Biochemist: A loop phenylalanine, side by side with a proline, marks the site on this MutT/nudix family protein from Luminiphilus syltensis.

The target sequence: MLLALLMVGCTSMPPCHFSGKANAAPSAGCLVVAEQGVLLISSKNVGFGPPGGSVDPGESAQCGAERETWEEAGIEVVAGELSQRFDNGFHLYWCDPIDEQNATPKVLRAQEIDSAGWYSPHQFSDLAWRFPGQEKIIEQLIAERYPDRTEEIDNE

The starting binder: NLEDVKGLSEEEKEQIKKDFIYEVKGWIKSLYEFFFEPAPGKSEEEIDKELEEDIEEYLENIEEEYKGYLELMAVKIKRKRQ

The two are predicted to dock like this:
Amino acid sequence: MLLALLMVGCTSMPPCHFSGKANAAPSAGCLVVAEQGVLLISSKNVGFGPPGGSVDPGESAQCGAERETWEEAGIEVVAGELSQRFDNGFHLYWCDPIDEQNATPKVLRAQEIDSAGWYSPHQFSDLAWRFPGQEKIIEQLIAERYPDRTEEIDNE
Amino acid sequence: NLEDVKGLSEEEKEQIKKDFIYEVKGWIKSLYEFFFEPAPGKSEEEIDKELEEDIEEYLENIEEEYKGYLELMAVKIKRKRQ
Repeated sequence: MLLALLMVGCTSMPPCHFSGKANAAPSAGCLVVAEQGVLLISSKNVGFGPPGGSVDPGESAQCGAERETWEEAGIEVVAGELSQRFDNGFHLYWCDPIDEQNATPKVLRAQEIDSAGWYSPHQFSDLAWRFPGQEKIIEQLIAERYPDRTEEIDNE
Repeated sequence: NLEDVKGLSEEEKEQIKKDFIYEVKGWIKSLYEFFFEPAPGKSEEEIDKELEEDIEEYLENIEEEYKGYLELMAVKIKRKRQ
């Protein structure tokens, strides 16, 4: 009865929501832009970046991006179009929260992740990024996709 | 931490180092593709040489970043073994 609830796990991994043409990649992640800001995580000893990681065997890159976003930031998303393919094989997808109104980031893997949160581009220069210049690429990708929205975020 | 790193084989450590270098090179190359505007008249060979020089310079100065990456990957590998 109560013991059965301990085995169910209320935070179990959601199913993959992506249903389009599957891509293959060694690693994938999500660029999530919502009214709250840009979804970022800080990996222990490494620094800030979008959520992402290795794609599992038999998993599409899009489903890997969704899974990693859940595992690292506790946000359920659907992966959409590829925003950028990097030379190291990493695929960064535009991803949308399934329920933006209740998209509260949380750290599910505290041994690997220091924090998860929504960040305004105004905050980017204050963050310790995993790779120098990563914030500039993210800003450019956002500006290209949401030119009016990026100006609104920056001016606020 | 160093304790997690001690549980890695030399093969695992070597692969982690290769993966780190590969990620860094891909990242710096992407940064160049997005933002680098070469001076007029620069050949593709000159641009490639500048990129390789920037990669080498970055790699010489990132010992702490590599150490952090290695420690994180050690944690991830332990989790996957379970």

How do they meet?

Structural biologist: The structures are models, and every effect on binding is predicted from them rather than measured. The binder's second helix lays W27, L31, F34 and F35 across a largely hydrophobic target surface that includes F86, F131 and I137. Its third helix reaches target P132 and the loops around V46 and E112.

Biochemist: What do the binder mutations E23H and F35N do in the second helix?

Structural biologist: The variant ranks far worse than its parent, the starting design. H23 trades a salt bridge with target R130 for a hydrogen bond to N88. N35 gives up the phenylalanine's contacts with target K136 and I137, so lost hydrophobic packing may contribute.

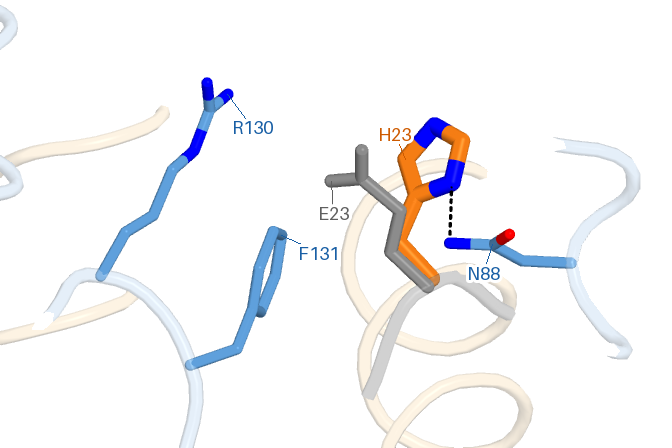
E23H beside target N88, R130 and F131, with the old side chain gray, the new one orange and target residues blue. Dashes in these pictures mark polar contacts in a single prediction; the text follows the consensus of the predictions, so the two can differ.

Biochemist: And L72I with K80A, in the third helix?

Structural biologist: That is a far poorer predicted binder, with no reliable placement on the target. In the parent, L72 rests against target V46 and E112, while K80 only grazes S54. Isoleucine branches closer to the backbone and may fit badly, though the two mutations aren't separated.

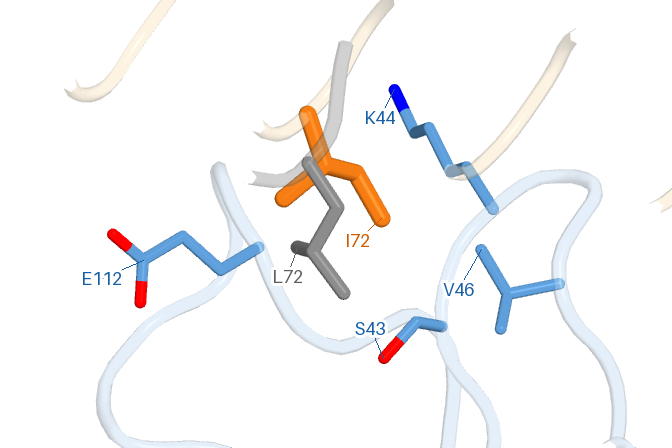
L72I with target S43, K44, V46 and E112.

Biochemist: What about Y22K and F35S?

Structural biologist: They rank worse. K22 loses the ring's contact with target N88. S35 hydrogen-bonds to target Q140 but leaves K136 and I137, and that bond may be poor payment for a large nonpolar contact.

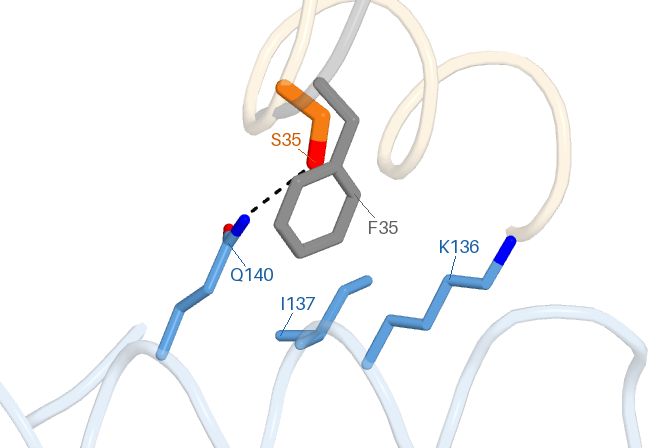
F35S near target K136, I137 and Q140.

Biochemist: Suppose we combine E23F, F35L, Y58F and K80R.

Structural biologist: The result ranks far worse, and its position on the target is uncertain. Binder Y58, which lies against target P132 in the parent, loses its hydroxyl, while the charge at 23 and the ring at 35 also go. No single cause stands out.

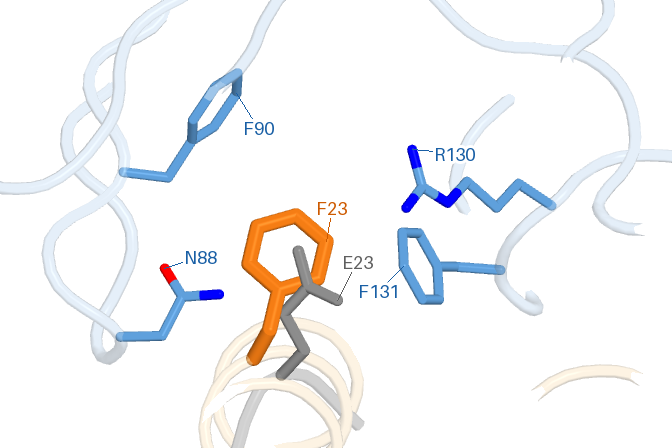
E23F among target N88, F90, R130 and F131.

Biochemist: How does Y22F fare with E23N?

Structural biologist: It ranks better and becomes the parent. F22 keeps a ring against target N88. N23 gives up the R130 salt bridge, hydrogen-bonds to N88 and still touches F131, so that salt bridge looks dispensable. H23 makes the same bond in a losing variant, however, so the bond alone guarantees nothing.

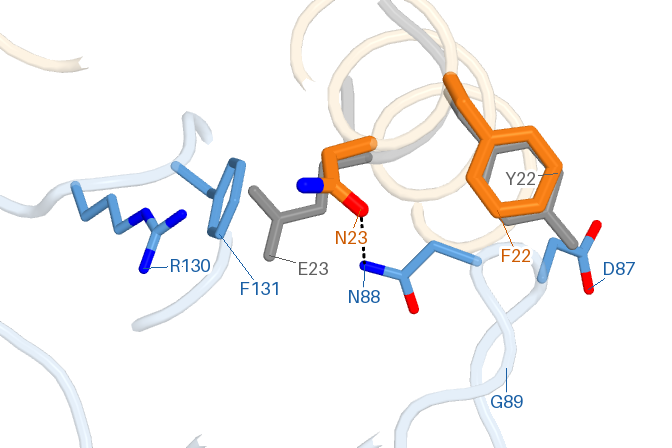
E23N and Y22F beside target D87, N88, R130 and F131.

Biochemist: What happens with K29S, S30Y, Y69K and L72F?

Structural biologist: Predicted binding is far poorer, and no dependable arrangement emerges. In the parent, K29 pairs with target D87, and S30 sits against F86 while hydrogen-bonding to the D87 backbone. Serine cannot make that salt bridge, and rings at 30 and 72 may crowd the interface. Y69 has only glancing contacts to lose.

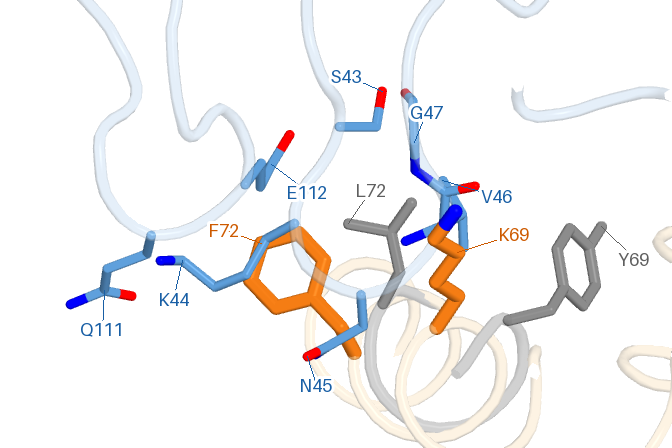
L72F and Y69K laid onto the parent's pose, near target K44, N45, V46 and E112.

Biochemist: And L31R, F35L, Y58D and L72Y?

Structural biologist: This variant ranks far worse, with no trustworthy pose. Parent L31 touches target G133 and I137, and Y58 covers P132. Charges on those nonpolar surfaces would probably be costly, although the changes at 35 and 72 could matter too.

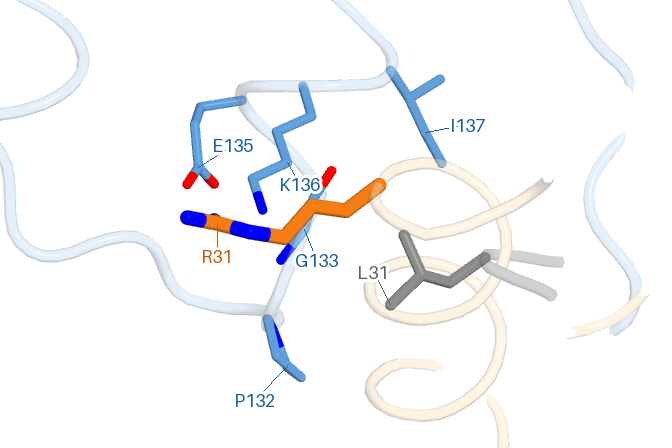
L31R laid onto the parent's pose, near target P132, G133 and I137.

Biochemist: What about restoring tyrosine with F22Y, alongside E33R, E63D and E71L?

Structural biologist: It is a far poorer predicted binder, and its placement is unresolved. E33R removes a like charge near target D87, which sounds helpful, while E71L removes the side chain that hydrogen-bonds to target N45. E63 has no lasting contact. These contacts don't explain so large a drop.

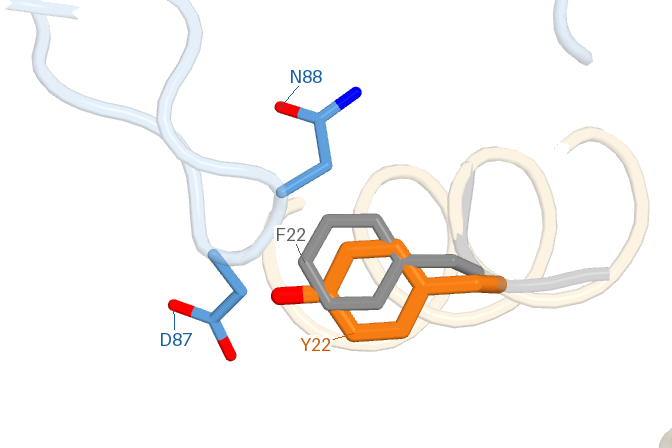
F22Y next to target D87 and N88.

Biochemist: How do K29Y, S30D, L31V and V75F compare?

Structural biologist: They rank far worse. Y29 loses the salt bridge to target D87, and D30 puts a negative charge beside that same aspartate. The shorter V31 keeps target G133 but no longer reaches I137, while F75 keeps the valine's partners. Repulsion and thinner packing are both plausible causes.

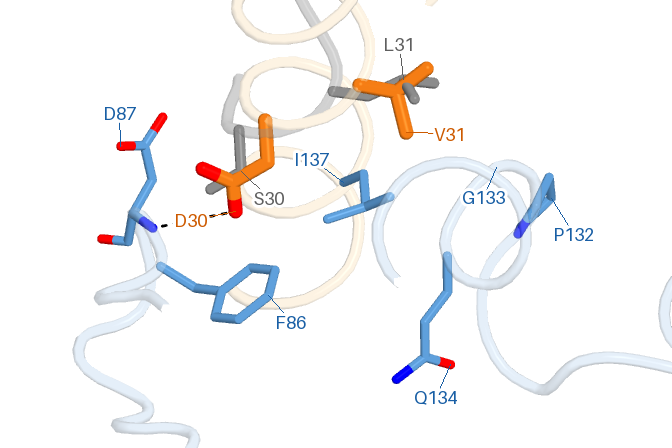
S30D and L31V with target F86, D87, G133 and I137.

Biochemist: And F34L with Y69H?

Structural biologist: The pair ranks far worse and cannot be placed with confidence. Parent F34 spans target Q84, I137, Q140 and L141, whereas Y69 just brushes V46 and R130. I suspect leucine cannot fill the ring's space, but it isn't tested alone.

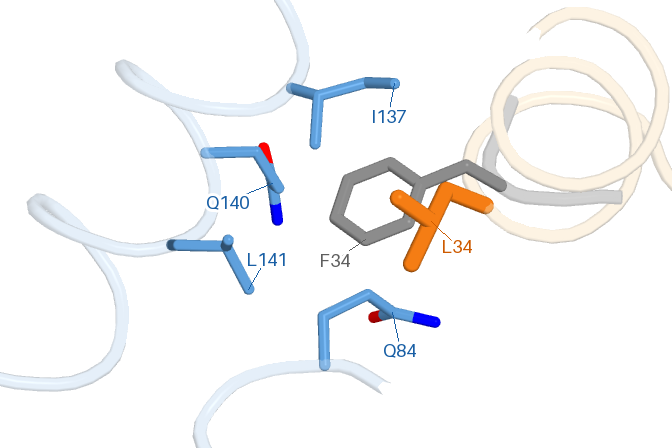
F34L facing target Q84, I137, Q140 and L141.

Biochemist: What comes of P38R and E63D?

Structural biologist: A better predicted binder, which takes over as parent. Proline at the end of the second helix makes no lasting contact, but R38 hydrogen-bonds to target Q84 and forms a salt bridge with E144. Binder W27 also picks up target P132 and I137. D63 stays out of contact, so arginine is the likelier contributor.

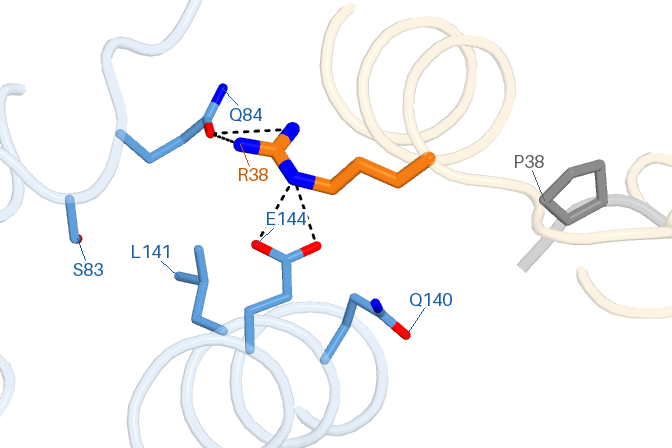
P38R near target Q84, Q140 and E144, with the old binder laid onto the new pose.

Biochemist: What about A39S, E65K, K67L and V75A?

Structural biologist: This ranks better, and all four carry forward into the new parent. Where E65 only skims target R130, K65 hydrogen-bonds to the backbone of V46 and W129. Lysine suits backbone carbonyls, which may explain the gain. S39 and L67 make no persistent contact, and A75 eases away from target Q111. Binder R38 exchanges its Q84 bond for contact with Q140.

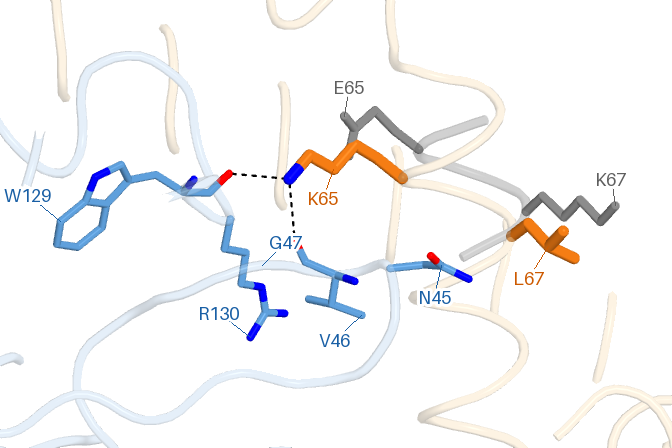
E65K and K67L with target V46, W129 and R130.

Biochemist: And W27K together with Y58E?

Structural biologist: They rank far worse, leaving the binder without a convincing pose. Parent W27 nestles among target F86, F131, P132, Q134 and I137 and hydrogen-bonds to the P132 backbone. Y58 also lies against F131 and P132. Replacing both rings with charges probably dismantles the hydrophobic center.

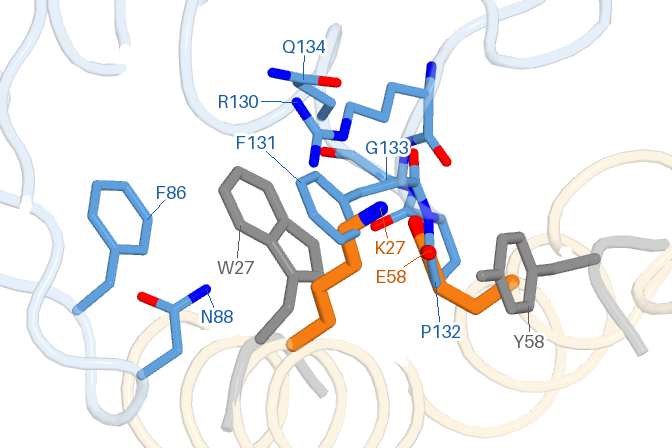
W27K and Y58E laid onto the parent's pose, around target F86, F131 and P132.

Biochemist: How does the combination of F34W, D54K, E64N and E71R do?

Structural biologist: Worse than the parent in the ranking. W34 loses target L141 despite its size. K54 gains a salt bridge to target E135 but gives up the one to K136, along with the G133 contact. N64 and R71 touch only lightly. With opposite charges adjacent on the target, reversing 54 may simply swap partners.

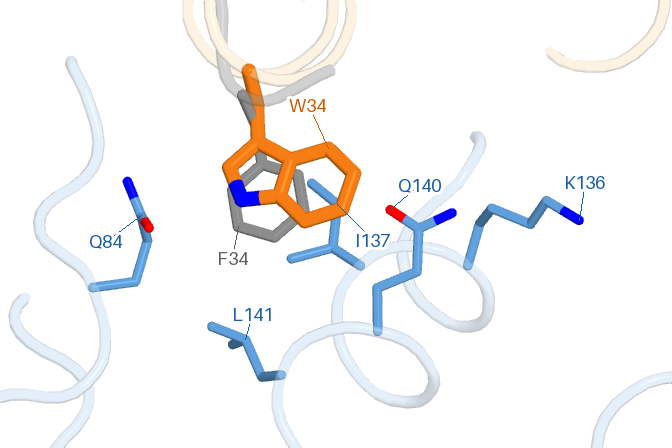
F34W with target Q84, I137, Q140 and L141.

Biochemist: What do I28N and E64L change?

Structural biologist: The ranking is about level, so the parent stays. N28 draws back from target P132, but binder L31 gains contact there, perhaps compensating. L64 lies against target N45 as the glutamate does. Both positions seem fairly tolerant.

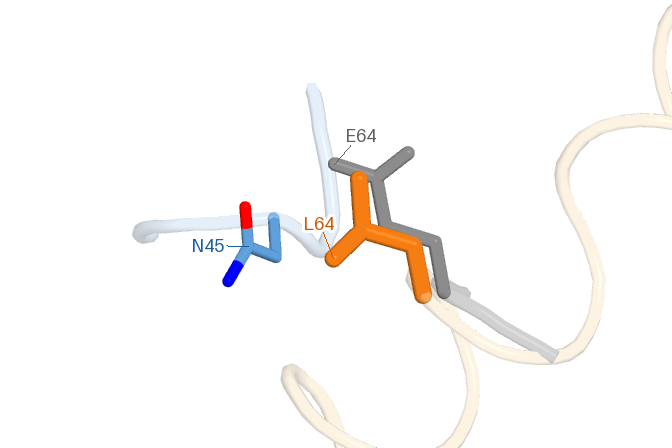
E64L beside target N45.

Biochemist: And G26Y with W27I?

Structural biologist: That makes a poorer predicted binder. Y26 adds contact with target D87 and N88. I27 keeps F86 and F131 and touches N88, but loses P132, Q134, I137 and the backbone hydrogen bond. Hydrophobicity alone seems not to replace tryptophan's breadth and its ring NH.

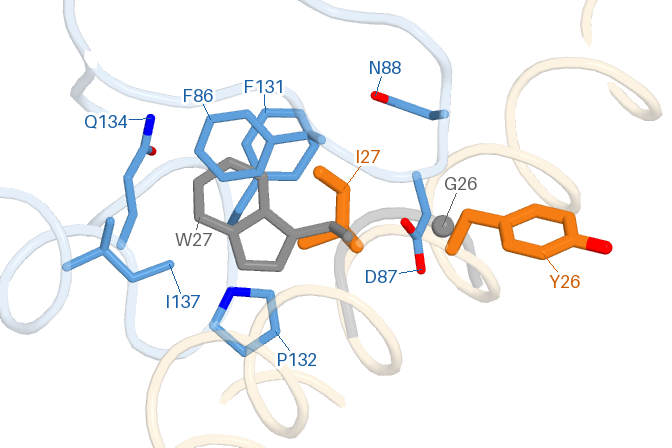
W27I and G26Y near target F86, N88, F131 and P132.

Biochemist: What about N23V and E71W?

Structural biologist: The variant ranks far worse. V23 touches target F131, but the parent's hydrogen bond from the backbone of 23 to N88 disappears. W71 finds no regular partner. Binder I28, F35 and D54 each lose a contact too, suggesting a wider shift, perhaps because valine sits poorly in a helix.

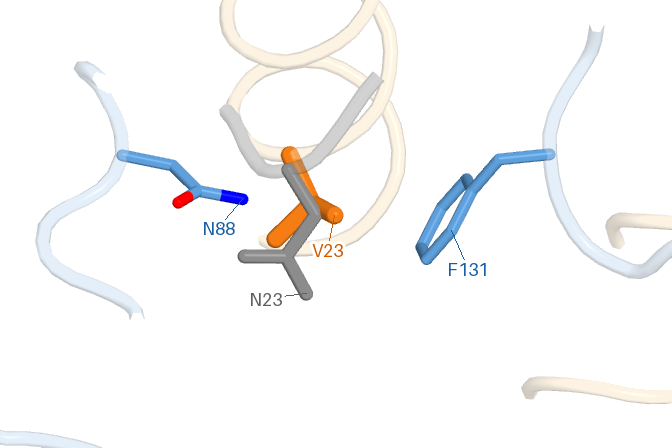
N23V with target N88 and F131.

Biochemist: How about L31Q, L51A, E64T and R79Y?

Structural biologist: Together they give a far poorer predicted binder. Q31 keeps target G133 and I137 and hydrogen-bonds to the P132 backbone, while binder W27 loses its own bond and packing there, so the two may compete. Y79 forfeits the salt bridge to target E112, and A51 and T64 fall out of contact.

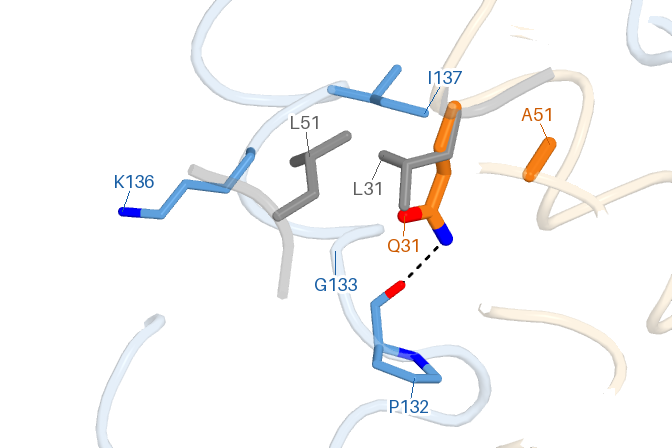
L31Q and L51A near target P132, G133, K136 and I137.

Biochemist: And F34I with R38E?

Structural biologist: They rank far worse. I34 holds target Q84 and I137 but loses Q140 and L141. E38 loses the salt bridge to target E144, which its negative charge would be expected to repel. Both probably weaken this end of the interface.

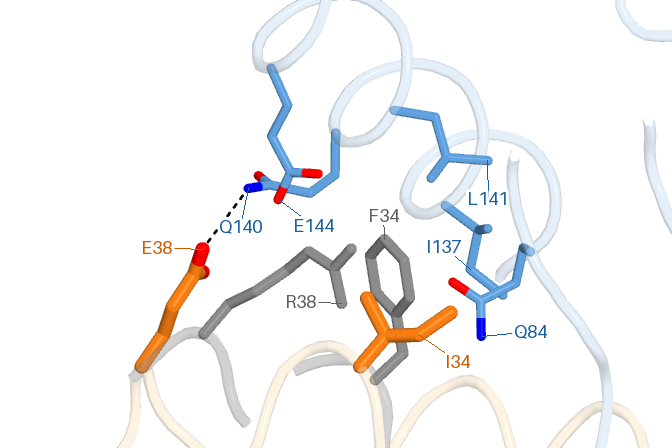
F34I and R38E facing target I137, Q140, L141 and E144.

Biochemist: Which design comes out best overall?

Structural biologist: The one carrying Y22F, E23N, P38R, A39S, E63D, E65K, K67L and V75A. It ranks far better than the start, and its interface is predicted with confidence.

Its sequence: NLEDVKGLSEEEKEQIKKDFIFNVKGWIKSLYEFFFERSPGKSEEEIDKELEEDIEEYLENIDEKYLGYLELMAAKIKRKRQ

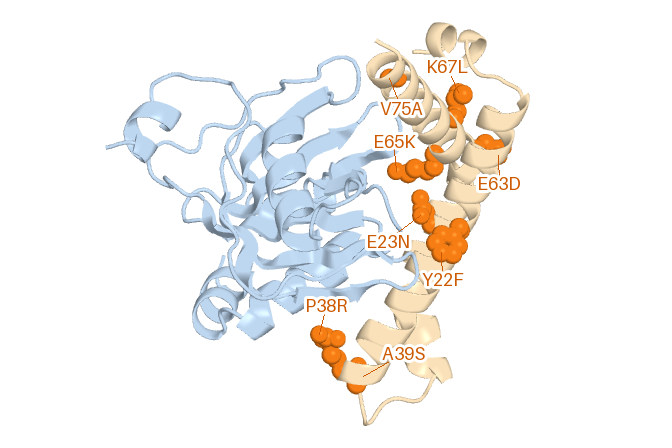
The whole final complex, with the target pale blue, the binder pale orange and side chains that differ from the start as orange spheres.

Biochemist: So what does this target want from a binder?

Structural biologist: The predictions favor a hydrophobic center, though mutations come in groups and individual roles are inferred. Binder W27 and Y58 supply broad rings against target F131 and P132, while L31, F34 and F35 cover I137 and its neighbors. Leucine at 72 suits target V46.

Around that center, they favor phenylalanine at 22 and asparagine at 23 by target N88, a small serine at 30, and positive side chains: K29 for target D87, R38 for E144, K65 for the backbone of V46 and W129, and K76 and R79 for E112. They argue against shrinking the central rings or enlarging F34, putting polar or charged groups on the hydrophobic patch, and adding acids beside target D87 or E144.